# Reading the Y175 Site: A Helical Binder for Hat/HatR

Y175 is the residue to find first on this target. It is a tyrosine in a loop, offering both a broad aromatic ring and a polar hydroxyl. The target is the high-affinity carbon uptake protein Hat/HatR from Oscillatoriophycideae, in a sequence that may be just one domain of it. The binder is a 67-residue minibinder that meets the target with two helices.

No lab measurement stands behind what follows: the structures are computed, and each mutation's effect was called from how a structure prediction model scored the interface.

Target sequence: MTQIKSSYQYQVGGSLNGDAPSYVTRKADLEFYKALKGGNFCYVLNSRQMGKSSLRVRTMQKLQAEGIVCVFIDLTGIGTQDATPEKWYAGIFYTLVSGCQLTSKIQWRTWWREHLELLTPIQRLSLFIEEILLVEIKQKIVIFVDEIDRVLSQKFSLDDFFGLIRYCHDQRDTYADYERLTFALLGVATPSDLIQDKTQTPFNIGQAIQLQGF

Starting binder sequence: NMTKSERSMLKFFYDRIAAIEEEIATILAGDPGSKKNQKVIAFLEERIAKLNMYIGMVYAKIAKAAQ

Backbone model:
Amino acid sequence: MTQIKSSYQYQVGGSLNGDAPSYVTRKADLEFYKALKGGNFCYVLNSRQMGKSSLRVRTMQKLQAEGIVCVFIDLTGIGTQDATPEKWYAGIFYTLVSGCQLTSKIQWRTWWREHLELLTPIQRLSLFIEEILLVEIKQKIVIFVDEIDRVLSQKFSLDDFFGLIRYCHDQRDTYADYERLTFALLGVATPSDLIQDKTQTPFNIGQAIQLQGF
Amino acid sequence: NMTKSERSMLKFFYDRIAAIEEEIATILAGDPGSKKNQKVIAFLEERIAKLNMYIGMVYAKIAKAAQ
Repeated sequence: MTQIKSSYQYQVGGSLNGDAPSYVTRKADLEFYKALKGGNFCYVLNSRQMGKSSLRVRTMQKLQAEGIVCVFIDLTGIGTQDATPEKWYAGIFYTLVSGCQLTSKIQWRTWWREHLELLTPIQRLSLFIEEILLVEIKQKIVIFVDEIDRVLSQKFSLDDFFGLIRYCHDQRDTYADYERLTFALLGVATPSDLIQDKTQTPFNIGQAIQLQGF
Repeated sequence: NMTKSERSMLKFFYDRIAAIEEEIATILAGDPGSKKNQKVIAFLEERIAKLNMYIGMVYAKIAKAAQ
């Protein structure tokens, strides 16, 4: 008949009384935040139900509060299994334009479909990053790509997409503007499951963030 | 006889080339001998080459449409 609110309140409210789950969660939060703030590419893979979405939301809020431009790309919202490469990459592009608040500058739908129809979708996305995104945005940019394992259900290879991410990292050695652009990849997969051409993999660069079980 | 869409795309490419050429000129006015700066210039020249290739694609499309 005596209430047991303190233990229930801890499990519901996420108390920080030094319990191991709260300590482990804060350690991963600090690692993820520090890595992304420092411009290190990050990946949170093979973590099924370990609070990846909460980690992303908390980290994104902290980075945004410091003036870092953050874009969230949820691959579950980008396309179905029947998406063509054109539709899939258009979804990525429009999410970036919207998340970076570039929608008021030009007619981006016309730019993507009519002005650059001669280019492949990956060429258009690469051109946008290199010649528009990094030119117009002078702050640090962090792009969160969530549900990355959804690429396994696509009918076309996503090696070009991962290759573009790798290219953005590799260009830091040559051109300083790329130092402002950081990717964080989250999902349930191994790196080898996600990419067929290992020379294009982004998963052997940057920092793996381990979400530990209790 | 270019469409509005084609003029807009060519303007975008030419404006980017001009901005990159200005960046190269700034580097050359500074320390053109450094290996880092030479690597940056080579990257900038590669970007100009890509933009010129895209311009060529647009002109090829215009020429085909005029036939």

In the starting model, four binder residues gathered around the target's Y175. E23 on helix 1 hydrogen-bonded to it, while V40, F43 and L44 on helix 2 packed against it. Next to this lay an acidic patch, the target's E130 and E131, faced by the binder's R16, R47 and K50. Further along, binder residues M9, F12, Y54 and M57 covered a more apolar stretch that included the target's W111, H115, L118 and L127. Each round below mutated the current template, meaning the best design so far.

## E117, E130 and the helix around H115

The first round changed K to D at position 61, near the end of helix 2. After K61D, the binder was predicted to show a large loss in affinity relative to the template, which stayed as it was. K61 had formed a salt bridge with the target's E117. The model gave no dependable pose for the variant, so its new contacts can't be read. The likely problem is charge: an aspartate would set one negative group against another.

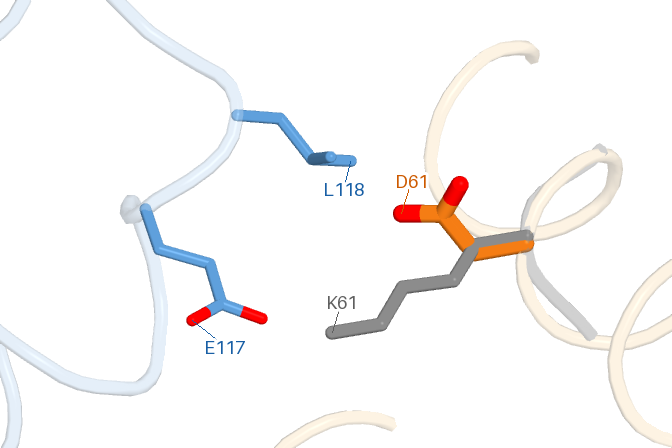
K61D laid onto the earlier pose, with the old side chain in gray, the new one in orange and the target's E117 and L118 in blue. Throughout, dashed lines are the polar contacts of just the one model drawn; the text goes by what most predictions agree on, which may be fewer bonds.

The next round paired S to A at position 5, on helix 1, with K to R at position 50, on helix 2. The predicted grip of the S5A, K50R variant on the target tightened, and it became the template. The contacts don't show why. Residue 5 grazed the target's E114 and H115 both before and after, and residue 50 kept its salt bridge with the target's E130, as expected when one positive side chain replaces another. Since the two mutations came together, neither can be given the credit.

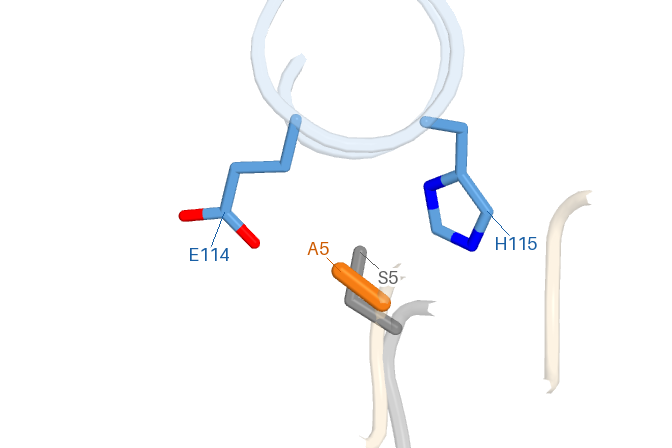
S5A beside the target's E114 and H115.

Then came M to L at position 9, on helix 1. The M9L variant was predicted to show stronger binding than the template, and it was carried forward. M9 had packed on the target's H115 alone, whereas L9 reached W111, H115 and L116. The binder's R16 lost a hydrogen bond to the backbone of E131 along the way. A plausible reading is that leucine's compact, branched, apolar side chain suits this mostly apolar spot better than methionine's flexible one.

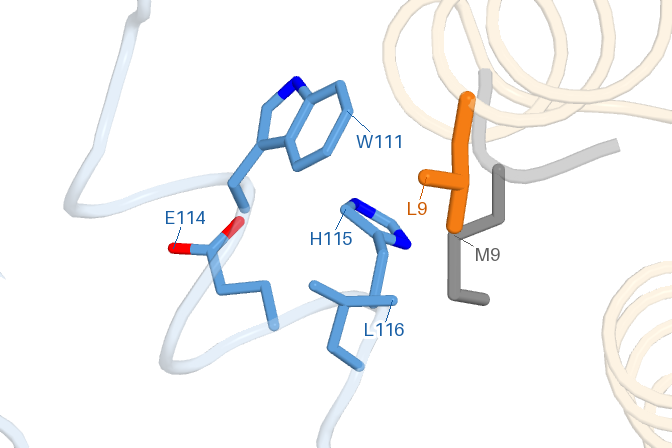
M9L among the target's W111, E114, H115 and L116.

## T174, Y175 and back to H115

Position 46, on helix 2, had no steady contact with the target when it was changed from E to R. After E46R, the binder was predicted to show a large loss in affinity relative to the template, which was kept. The contacts don't explain this. R46 brushed the target's T174, and elsewhere the binder only gained hydrogen bonds: R16 to the backbone of E131, and R50 to S126.

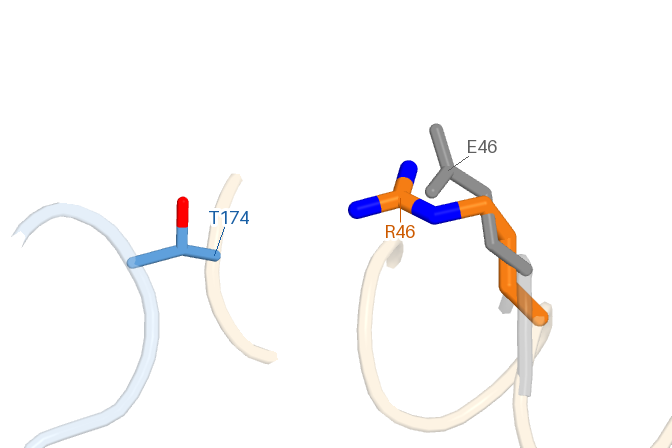
E46R near the target's T174.

The following round changed E to W at position 23, the helix 1 residue beside Y175. The predicted grip of the E23W variant on the target loosened greatly, so the template did not change. E23 had both hydrogen-bonded to and packed on Y175; W23 only packed on it. The binder's R47 picked up a hydrogen bond to Y175, but V40 lost its packing there. It may be that an added aromatic ring could not make up for the lost polar partner.

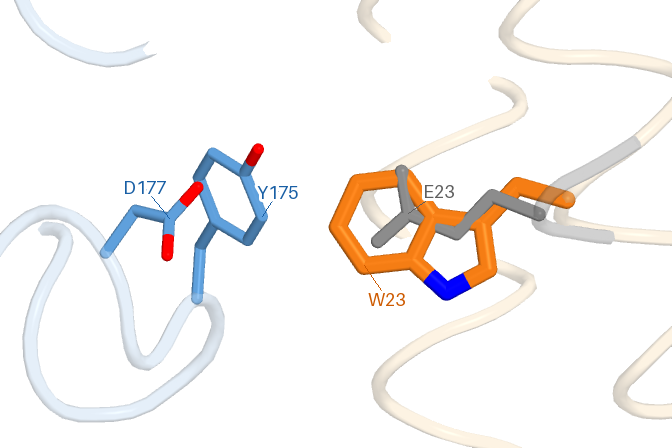
E23W beside the target's Y175 and D177.

Two helix 1 positions changed together next: A to Q at position 5 and L to R at position 9. The A5Q, L9R variant was predicted to show much weaker binding than the template, and it was set aside. A5 had packed on the target's H115, while Q5 only grazed E114. L9 had covered W111, H115 and L116; R9 instead packed on E114 and hydrogen-bonded to its backbone. Trading apolar cover for polar contacts probably cost more than it returned, though the pair can't be separated.

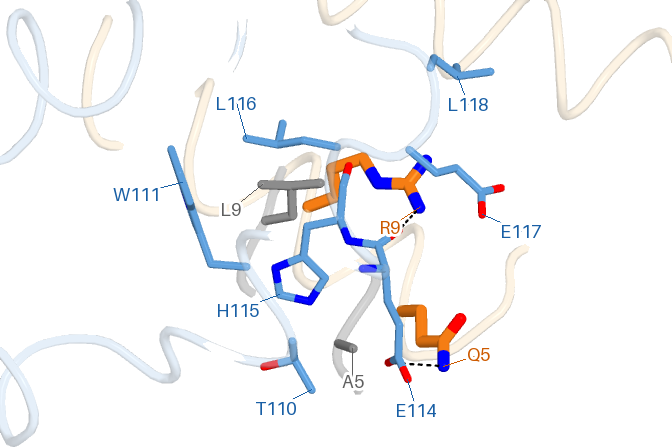
A5Q and L9R, with the target's T110, W111, E114, H115, L116, E117 and L118.

Position 23 came up again, this time changed from E to A. After E23A, the binder was predicted to show a large loss in affinity relative to the template, which stayed in place. The short alanine had no steady contact with the target, so both the packing on Y175 and the hydrogen bond to it were gone. The tryptophan variant had kept the packing and lost only the bond, which suggests that the polar contact with Y175 matters here.

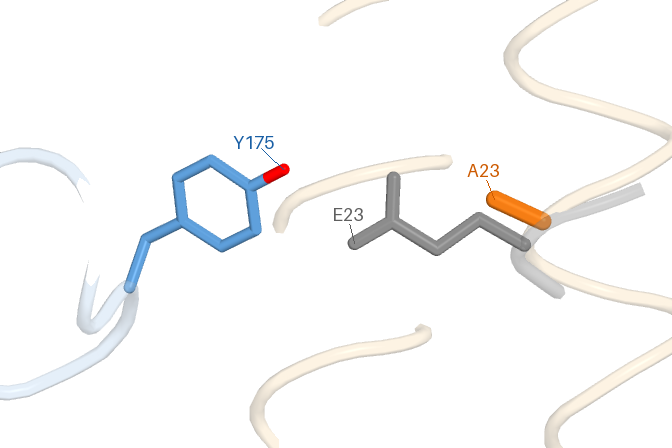
E23A beside the target's Y175.

## The acidic pair, E130 and E131

R47 on helix 2 formed salt bridges with both E130 and E131 of the target, and this round changed it from R to E. The predicted grip of the R47E variant on the target loosened greatly, and the template was retained. The model settled on no trustworthy pose, so there are no new contacts to compare. Like charges offer a simple explanation: a third glutamate would face two others.

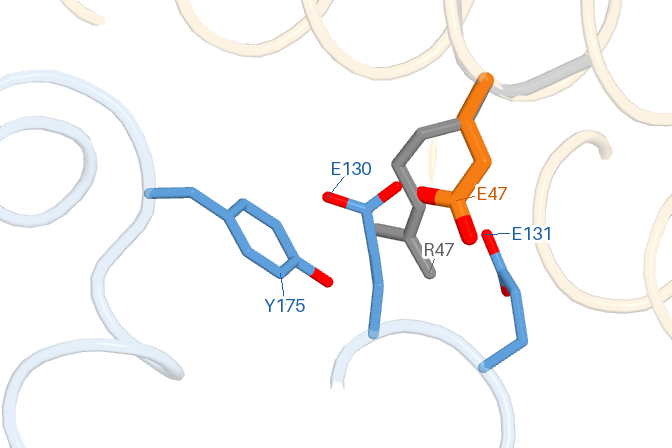
R47E laid onto the earlier pose, with the target's E130, E131 and Y175.

On helix 1, position 20 was changed from I to F. The I20F variant was predicted to show much weaker binding than the template, so it was not carried forward. I20 had only grazed the target's E131, and F20 packed on it. Meanwhile the binder's F43 lost its packing on Q171, and R47 swapped its packing on E130 for a hydrogen bond to that residue's backbone. The larger ring may have disturbed neighbors that were already well placed.

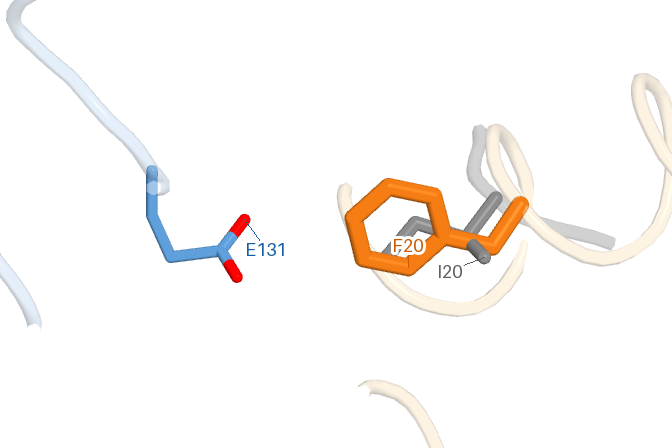
I20F against the target's E131.

Helix 2 then took two mutations, K to R at position 39 and R to Q at position 47. After K39R, R47Q, the binder was predicted to show a large loss in affinity relative to the template, which held its place. K39 had merely brushed the target's T174, whereas R47 held the two glutamates. No reliable pose emerged for the variant. Glutamine is polar but uncharged, so the loss of the salt bridges is the likelier cause, though K39R can't be ruled out.

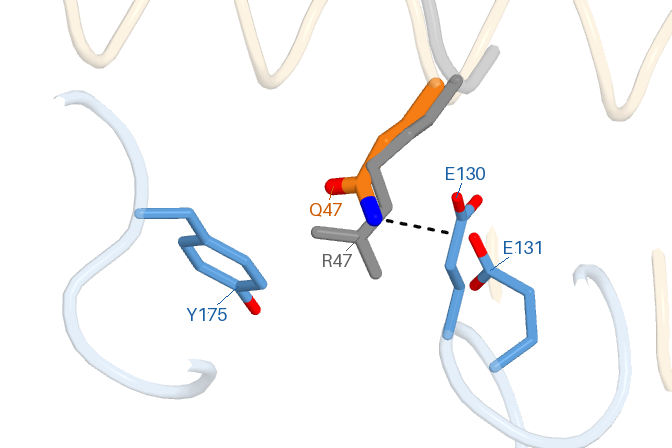
R47Q near the target's E130, E131 and Y175.

## H115 and its neighbors

Position 5 was changed from A to P. The predicted grip of the A5P variant on the target neither tightened nor loosened, and the template was left alone. P5 packed on the target's H115 just as A5 had. Both side chains are small and apolar, which may be all this spot asks for.

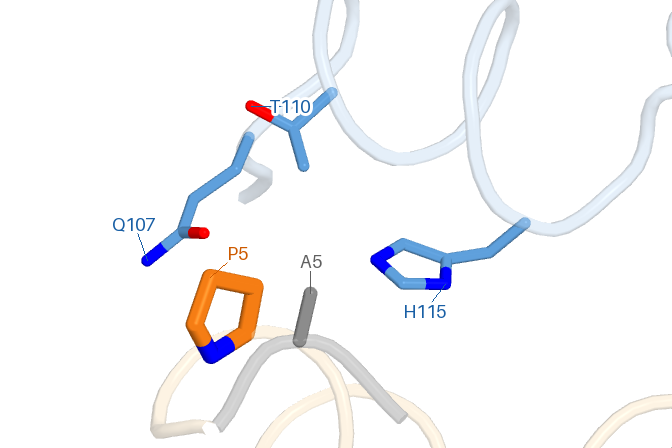
A5P beside the target's Q107, T110 and H115.

The next pair was L to F at position 9 and F to I at position 43. The L9F, F43I variant was predicted to show much weaker binding than the template, which remained in use. The whole pose shifted. F9 packed on the target's H115, L116 and L118, giving up W111. F43 had covered Q171, T174, Y175 and Y178, but I43 kept only Y175. The smaller, non-aromatic side chain at 43 may have left that area thinly covered, yet the shared shift keeps the two effects entangled.

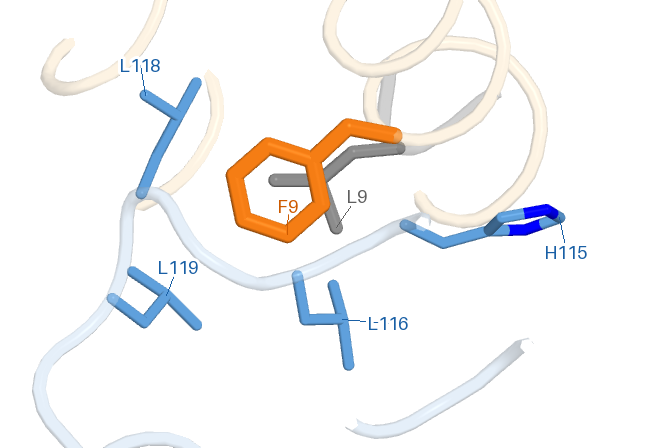
L9F, with the old binder laid onto the new pose, near the target's H115, L116, L118 and L119.

Position 5 then changed from A to F. After A5F, the binder was predicted to show a loss in affinity relative to the template, which stood. F5 packed on more of the target than A5 had, touching Q107, T110, W111 and H115, while the binder's F12 lost its packing on E131. Perhaps so large a side chain fits poorly here despite its added contacts.

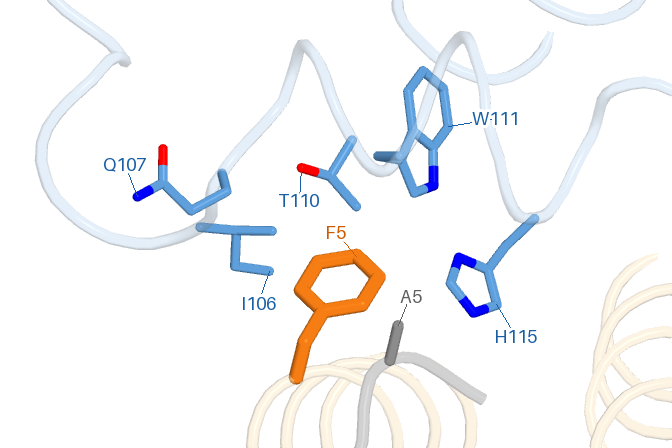
A5F among the target's I106, Q107, T110, W111 and H115.

A few residues along helix 1, position 13 was changed from F to Y. The predicted grip of the F13Y variant on the target tightened, and it became the new template. F13 had packed on the target's L127; Y13 packed on L118 and hydrogen-bonded to H115. The binder's S8 also gained a hydrogen bond to E114. Tyrosine keeps the aromatic ring and adds a hydroxyl, which probably suits a site where a histidine sits beside leucines.

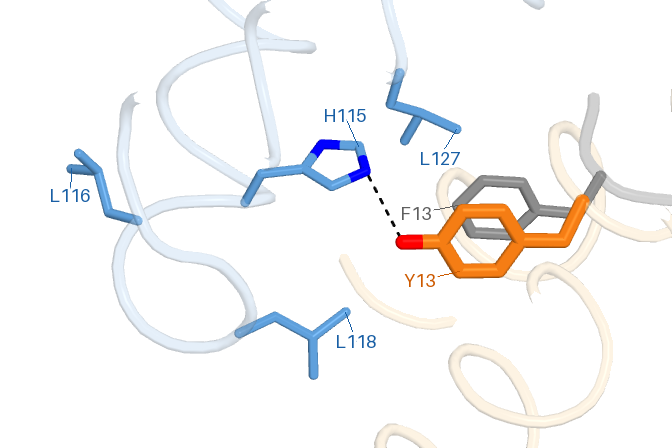
F13Y with the target's H115, L116, L118 and L127.

## Between L127 and E131

Two aromatic residues changed together here: F to L at position 12, on helix 1, and Y to N at position 54, on helix 2. The F12L, Y54N variant was predicted to show much weaker binding than the template, which was kept. F12 had packed on the target's W111, L127 and I132, and Y54 on L119 and L127. The variant gave no pose firm enough to read. Both mutations remove an aromatic ring from an apolar area, a likely cause, but their shares are unknown.

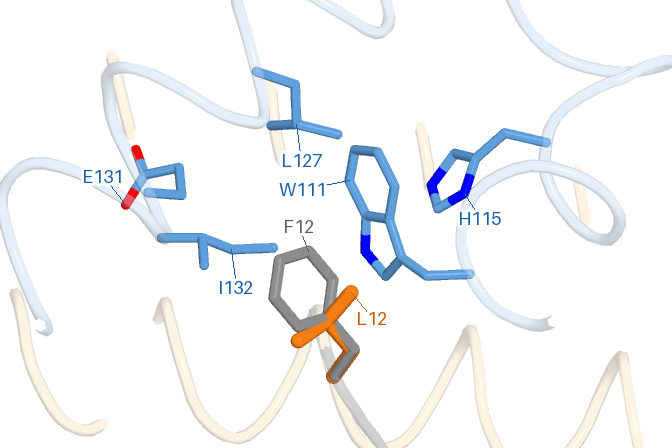
F12L laid onto the earlier pose, with the target's W111, H115, L127, E131 and I132.

Position 51, on helix 2, was changed from L to E. After L51E, the binder was predicted to show a large loss in affinity relative to the template, which therefore stayed. L51 had only grazed the target's L127 and E131, and no dependable pose was found for E51. A negative charge near E131 and an apolar leucine is probably unwelcome.

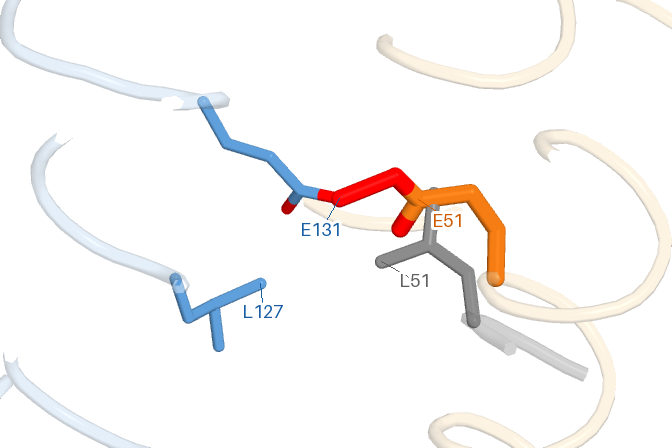
L51E near the target's L127 and E131.

The best design overall was therefore the one with S5A, K50R, M9L and F13Y, and its predicted gain over the starting binder was large.

Final binder sequence: NMTKAERSLLKFYYDRIAAIEEEIATILAGDPGSKKNQKVIAFLEERIARLNMYIGMVYAKIAKAAQ

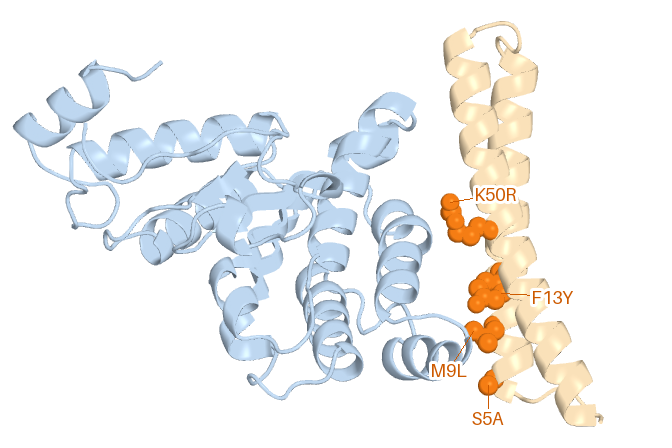
The whole final complex, with the target in pale blue, the binder in pale orange and the side chains that differ from the start as orange spheres.

## What this target wants from a binder

The predictions favor a glutamate at position 23, hydrogen-bonded to the target's Y175; neither a larger aromatic nor a small apolar residue matched it there. F43 covers the other contacts around that tyrosine, and an aromatic seems to suit it, though it was tested only alongside another change.

Facing the target's glutamates, the predictions favor positive charge: arginine at 47, lysine at 61, and lysine or arginine at 50. Acidic side chains are best avoided at 47, 51 and 61.

Around H115, the predictions favor a small apolar residue at 5, leucine at 9 and tyrosine at 13. Phenylalanine at 5 made more contacts and still fared worse, so contact alone is a poor guide. The aromatics at 12 and 54 look worth keeping, with the caution that they were changed only together.

Finally, positions with little or no contact are not free to vary. Phenylalanine at 20 and arginine at 46 were both predicted to be costly, the latter for reasons the contacts don't reveal.